Target, an HPt domain-containing protein from Marinobacter: MNDKPHLDEEALAELKDVMEEEFDVLIQTYLADSRSRIESLEQALSENNPDIFAKTAHSFKGSSINIGAPRLGQVCFEAEKLGKAGALEQAPAVLEQIYTEFREVQQRLENFG

Starting nanobody (VHH), numbered sequentially along the chain: QVQLVESGGGLVQAGGSLRLSCAASGNIYRILMSGWYRQTPGSQRELVATIVGLSPGLAGNTNYVDSVKGRFTISGDNAKNTVYLQMSSLKPEDTAVYYCNLLGGPEDDGRYYRYWGQGTQVTVSS

The two are predicted to dock like this:
Amino acid sequence: MNDKPHLDEEALAELKDVMEEEFDVLIQTYLADSRSRIESLEQALSENNPDIFAKTAHSFKGSSINIGAPRLGQVCFEAEKLGKAGALEQAPAVLEQIYTEFREVQQRLENFG
Amino acid sequence: QVQLVESGGGLVQAGGSLRLSCAASGNIYRILMSGWYRQTPGSQRELVATIVGLSPGLAGNTNYVDSVKGRFTISGDNAKNTVYLQMSSLKPEDTAVYYCNLLGGPEDDGRYYRYWGQGTQVTVSS
């Protein structure tokens, strides 16, 4: 985690090259989807639903790794583990870490290129 | 090895409908974009429709070339790694080879690749 960048810009530059004009659509889709997943994590926590929390964290981890956000991917993995263990009492702290890292990723994605 | 298996092409009369399917198999993960392109002899390949999405279950952002809006619908089934193109109100000018395209990669490779099907012929007679 400490050795990982917020955004893997080399990987993202390669993706931009392959996607050409569709790259901006990908970025906006990721940002909108990520906001929706954060809302779903909050809802799952408020309903004490660890299965939904874990599944949402799992997909958020996957999309974050795919976009080149390894730190956010790691925090989402920690959230997934809490959901699988049914240990949602620790979830508020991890969710705050997700929020913090997502804002960092968002800023970097919006300034990329 | 990734395989794209296309089906649903053929001959149809103007005004008719066809549904194209494209199923991906093999070591493909992290599908970011799916789409359909078409090409007539002597022309460049034309985008028909795309879905941009980052994970299973995501409602994708769809895009269509103007000439097919309202007549064609792209959809996906991420559980089956399958992309569909529902074509209705077909016109003779829709006659082309239709190619499926996916952007993704193997689970253990951090790179992204474009994969193409072999194409399926759609022929619309007047």

The site was mostly helical, with a hydrophobic group of target residues (Leu15, Val18, Met19, Val25, Leu26) accompanied by acidic Glu14, Glu20 and Glu22 and polar Thr29 and Asn66. The starting binder met it with all three CDRs. All structures were predicted, and each effect came from comparing modelled interfaces, with nothing measured. Substitutions were made in the binder, each on the best design so far, called the template.

## Mutant 1

Arg30Leu+Arg111His replaced two arginines that grazed target Asn66 and Glu14, respectively. Introduced into the template, the pair produced a predicted loss in binding. No reliable pose emerged. Losing positive charge against an acidic site may have mattered.

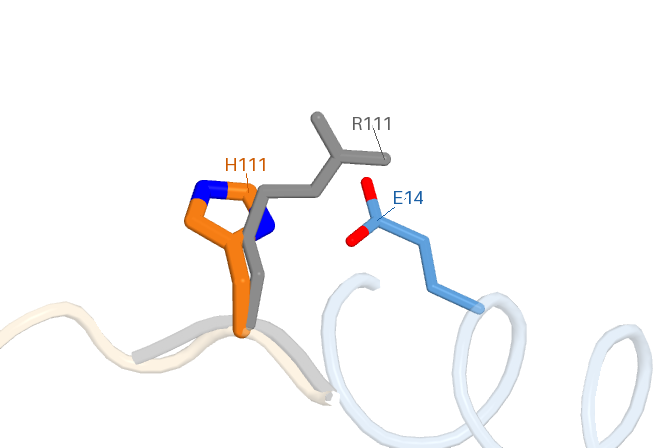
Arg111His near target Glu14, overlaid on the earlier pose, with the old side chain gray, the new one orange and target residues blue. Only one of the repeated predictions is pictured each time, with dashes for its possible hydrogen bonds; only those that persist from model to model count as bonds in the text.

## Mutant 2

Val52Ile+Leu58Ile changed CDR2, where Val52 packed on target Leu26 and Leu58 had no lasting contact. With these swapped in, the nanobody ended up a stronger predicted binder and became the template. Ile52 reached target Val25, Leu26 and Thr29, and binder Arg114 gained a hydrogen bond to the backbone of target Met19. Ile58 stayed clear, so the extra carbon at 52 was the likelier cause, though it was not tested alone.

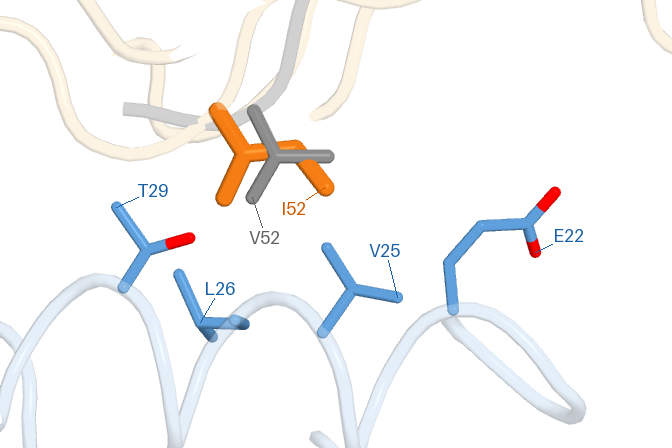
Val52Ile with target Glu22, Val25, Leu26 and Thr29.

## Mutant 3

Arg30His+Tyr112Leu removed a light touch on target Asn66 and a tyrosine that packed on target Leu15 and hydrogen-bonded to the Asn66 backbone. Once these were made, the predicted interaction was severely undermined. The pose was uncertain. Leucine lacks tyrosine's ring and hydroxyl, but either substitution could have been responsible.

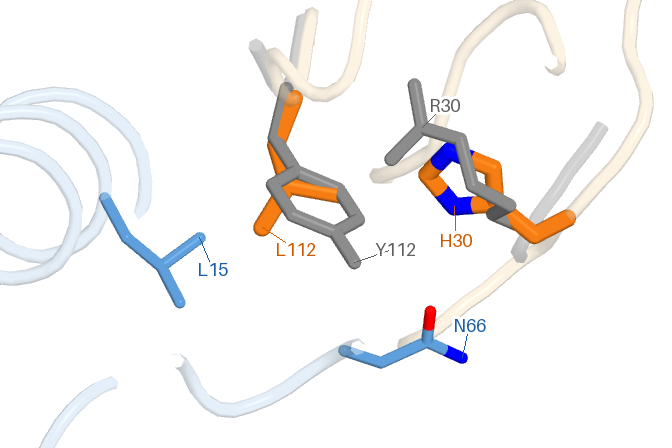
Tyr112Leu and Arg30His overlaid on the earlier pose, with target Leu15 and Asn66.

## Mutant 4

Next came Tyr112Trp+Arg114Lys. Tyr112 met target Leu15 and Asn66, while Arg114 bonded to the backbones of target Val18 and Met19 and formed a salt bridge with Glu22. The pair tended to improve predicted binding and was carried forward.

The pose shifted. Trp112 packed on target Leu15 and Asn66, giving up the tyrosine's hydrogen bond. Lys114 packed on target Met19, kept the bond to its backbone, and bridged both Glu20 and Glu22. Binder Met33 moved from target Glu22 onto Leu26 and Thr29. A broader ring and a second salt bridge could both have helped.

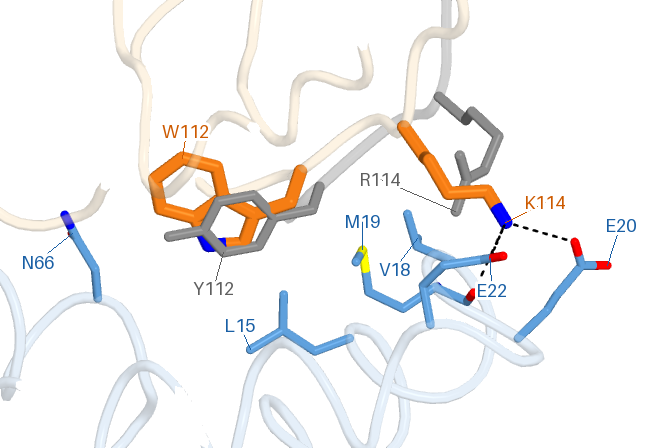
Arg114Lys and Tyr112Trp with target Leu15, Val18, Met19, Glu20, Glu22 and Asn66.

## Mutant 5

Arg30Gln altered a CDR1 residue that now had no stable target contact. With it made, binding was predicted to be far poorer. No dependable pose was found, and the contacts offered no explanation. The arginine might have supported the loop's shape or supplied useful charge.

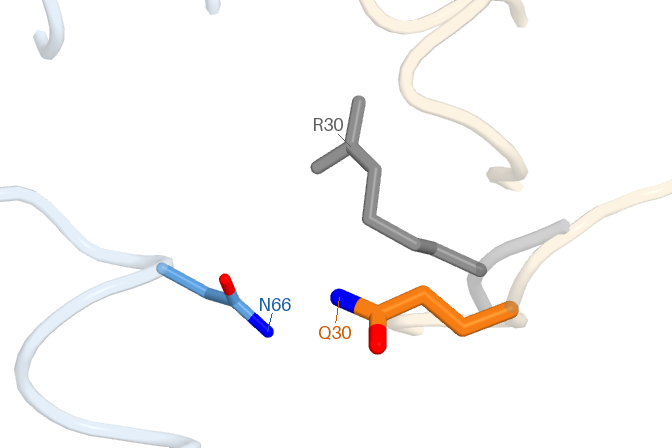
Arg30Gln with target Asn66.

## Mutant 6

Arg30Trp+Lys114Leu replaced the same arginine and the lysine bridging target Glu20 and Glu22. In this binder, the pair sharply reduced predicted binding. In a different pose, Trp30 packed on target Gly62 and Asn66, and Leu114 only on Val18. Leucine cannot form salt bridges, a plausible cost on top of losing Arg30.

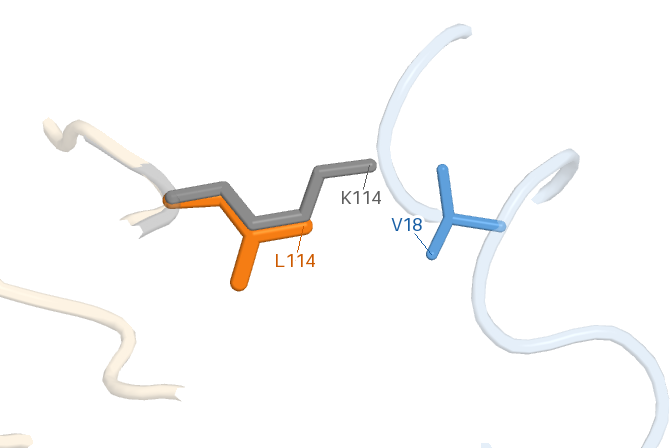
Lys114Leu with target Val18, the old binder overlaid on the new pose.

## Mutant 7

Leu32Ile+Ile58Leu changed a leucine packed on target Leu26 and Asn66, and reverted a residue that skimmed target Arg37, Lys55, Thr56 and Ser59. Put into the template, they produced a large loss in predicted binding. The complex had no convincing pose. Branching nearer the backbone may have fitted poorly at 32, although the reversion could also have contributed.

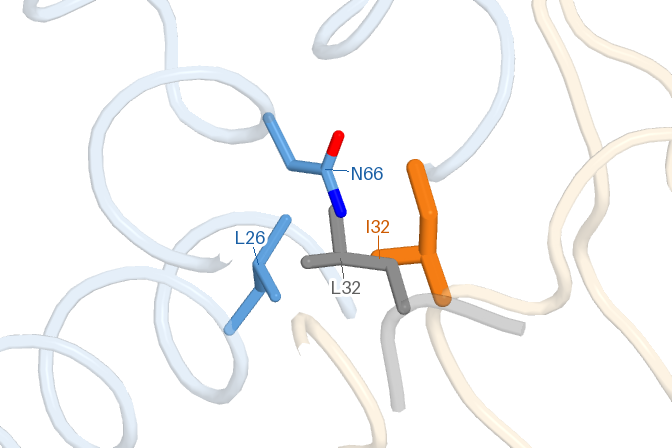
Leu32Ile with target Leu26 and Asn66.

## Mutant 8

Asn101Val changed a CDR3 residue that only brushed target Met19. The swap left a much weaker predicted binder. Val101 made no steady contact. Binder Leu103 lost target Leu26 and binder Met33 traded target Thr29 for Met19, suggesting that the asparagine had helped position its neighbours.

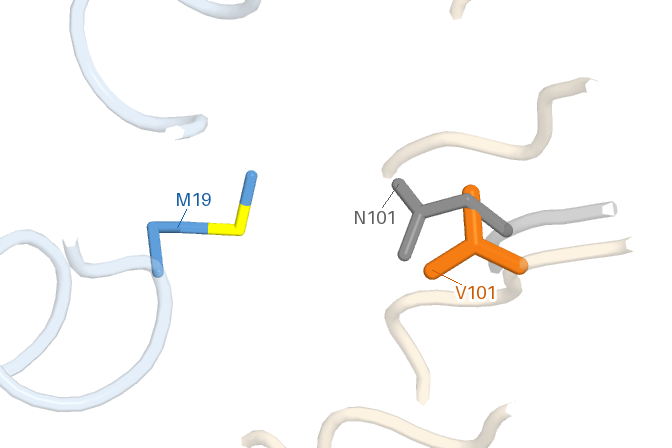
Asn101Val with target Met19.

## Mutant 9

Met33Gln+Ile58Asn put amides in place of a methionine lying on target Leu26 and Thr29 and the peripheral isoleucine. Once both were in, the modelled interaction was greatly weakened. No pose could be trusted. A polar group would probably sit badly against target Leu26, but the two effects were not separated.

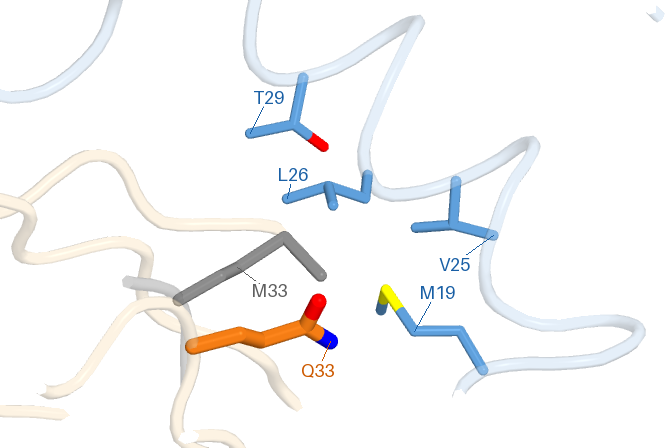
Met33Gln with target Met19, Val25, Leu26 and Thr29.

## Mutant 10

Arg30Ser shortened the arginine, which still lacked a steady partner. It tended to worsen predicted binding, and by a wide margin. Ser30 grazed target Asn66, and the pose shifted, taking binder Met33 from target Leu26 and Thr29 back to Met19 and Glu22. This again pointed to an indirect role for Arg30.

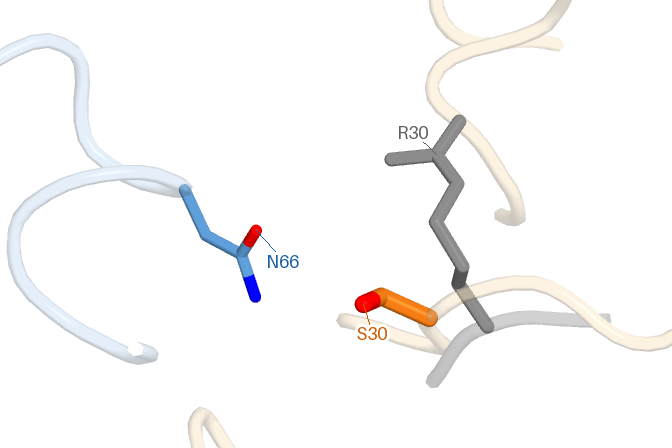
Arg30Ser with target Asn66.

## Mutant 11

Gly105Arg added a side chain at a CDR3 position with no regular target contact. With this change, binding was expected to be far better, and the mutant became the template. Arg105 itself only brushed target Asn66. However, binder Leu32 gained packing on target Leu15, and the backbone of binder Trp112 hydrogen-bonded to target Glu14. Replacing glycine may have stiffened the loop, and the positive charge may have suited the acidic surface.

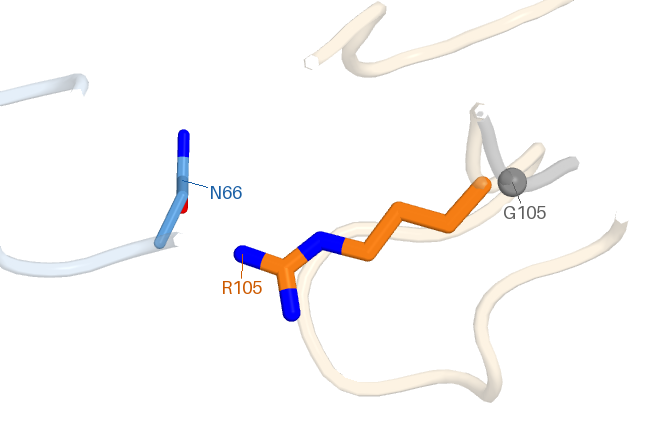
Gly105Arg with target Asn66.

## Mutant 12

Leu32Asn+Leu103Ile changed two leucines that both packed on target Leu15 and Leu26, with Leu32 also reaching Asn66 and Leu103 reaching Met19. In this binder, they cut predicted binding heavily. The pose shifted, Asn32 lost steady contact, and Ile103 kept only target Met19. The likely cost was poorer cover of the hydrophobic patch.

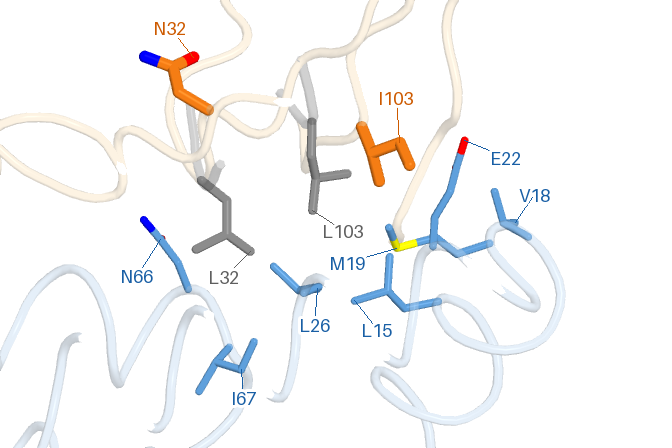
Leu103Ile and Leu32Asn with target Leu15, Val18, Met19, Glu22, Leu26, Asn66 and Ile67.

## Mutant 13

Ser55Ala+Gly104Ala involved two residues without lasting target contacts. Introduced together, they produced essentially no net change in predicted binding, and the template was retained. Neither alanine engaged the target, which probably explained the tolerance. Binder Arg30 gained a hydrogen bond to target Asn66 without evident benefit.

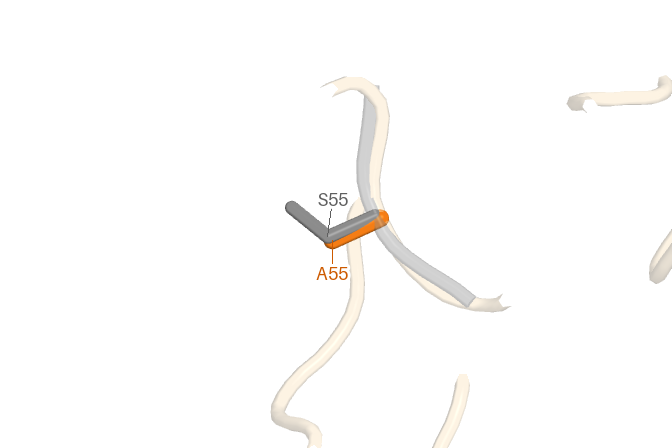
Ser55Ala, with no target residue near enough to be drawn.

## Mutant 14

Leu103Val+Lys114Arg shortened the leucine on target Leu15, Met19 and Leu26 and reverted the lysine bridging Glu20 and Glu22. With these swapped in, the nanobody was predicted to bind far more weakly. In a shifted pose, Val103 touched only target Val18 and Met19, and Arg114 lacked the Glu20 bridge. Binder Met33 left target Val25, Leu26 and Thr29. Both lost packing and the lost bridge may have counted.

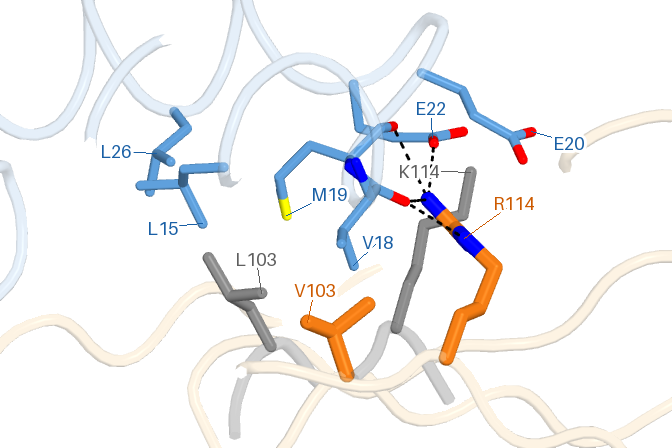
Lys114Arg and Leu103Val with target Leu15, Val18, Met19, Glu20, Glu22 and Leu26.

## Mutant 15

Arg30Gln+Leu103Val paired the same shortening with replacement of the arginine, now grazing target Asn66. Once they were made, the computed interaction was badly undermined. Gln30 still grazed that residue, while Val103 again missed target Leu15 and Leu26 and the pose shifted similarly. Valine appeared too short, although Arg30Gln alone had already been damaging in an earlier template.

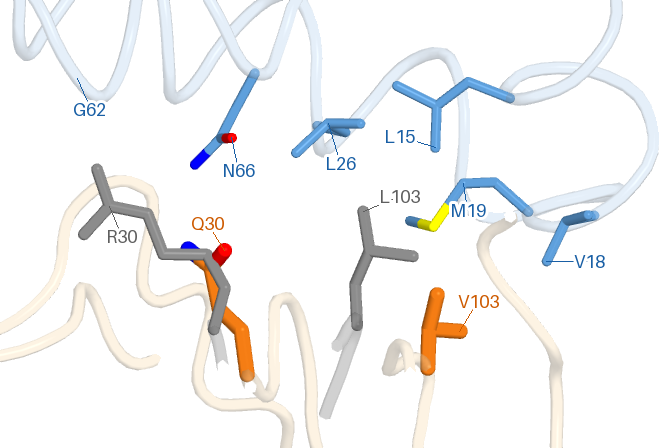
Leu103Val and Arg30Gln with target Leu15, Val18, Met19, Leu26, Gly62 and Asn66.

## Mutant 16

Leu32Glu+Asn101Met replaced the leucine on target Leu15, Leu26 and Asn66 and the asparagine beside target Met19. The pair tended to worsen predicted binding greatly. Glu32 packed on and hydrogen-bonded to target Asn66 but lost both leucines, and Met101 only brushed target Met19. The bond from binder Trp112 to target Glu14 disappeared. A carboxylate probably suited the hydrophobic patch poorly, though the change at 101 may have shared the blame.

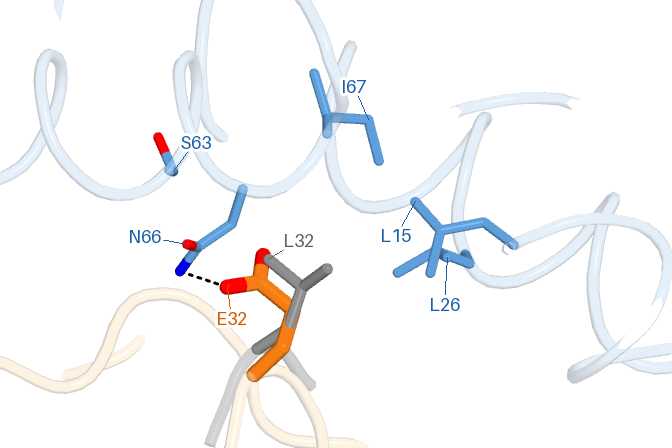
Leu32Glu with target Leu15, Leu26, Ser63, Asn66 and Ile67.

## The resulting design

The best design was mutant 11, carrying Val52Ile+Leu58Ile+Gly105Arg+Tyr112Trp+Arg114Lys. Its interface was modelled confidently, and its predicted binding was far better than at the start.

Final sequence: QVQLVESGGGLVQAGGSLRLSCAASGNIYRILMSGWYRQTPGSQRELVATIIGLSPGIAGNTNYVDSVKGRFTISGDNAKNTVYLQMSSLKPEDTAVYYCNLLGRPEDDGRWYKYWGQGTQVTVSS

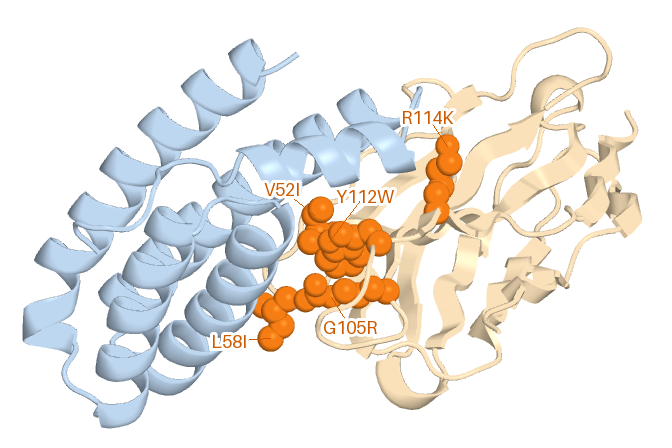
The final complex, with the target pale blue, the binder pale orange and side chains differing from the start as orange spheres.

The predictions favored hydrophobic cover of target Leu15, Met19 and Leu26 by binder Leu32 and Leu103, with Met33 across target Val25, Leu26 and Thr29 and Ile52 against Thr29, Tyr30 and Asp33. They favored a large aromatic at binder position 112, against target Leu15 and Asn66, and lysine at 114, reaching target Glu20 and Glu22. Binder framework residues Tyr37 and Trp116 also packed on that Glu22.

Binder Arg30, Asn101 and Arg105 were preferred despite scant direct contact, as single substitutions showed, while 55 and 104 tolerated alanine. The predictions argued against replacing Arg30 or Asn101. On the less certain evidence of paired substitutions, they also disfavored polar residues at 32 or 33, β-branched residues at 32 or 103, and leucine at 112 or 114.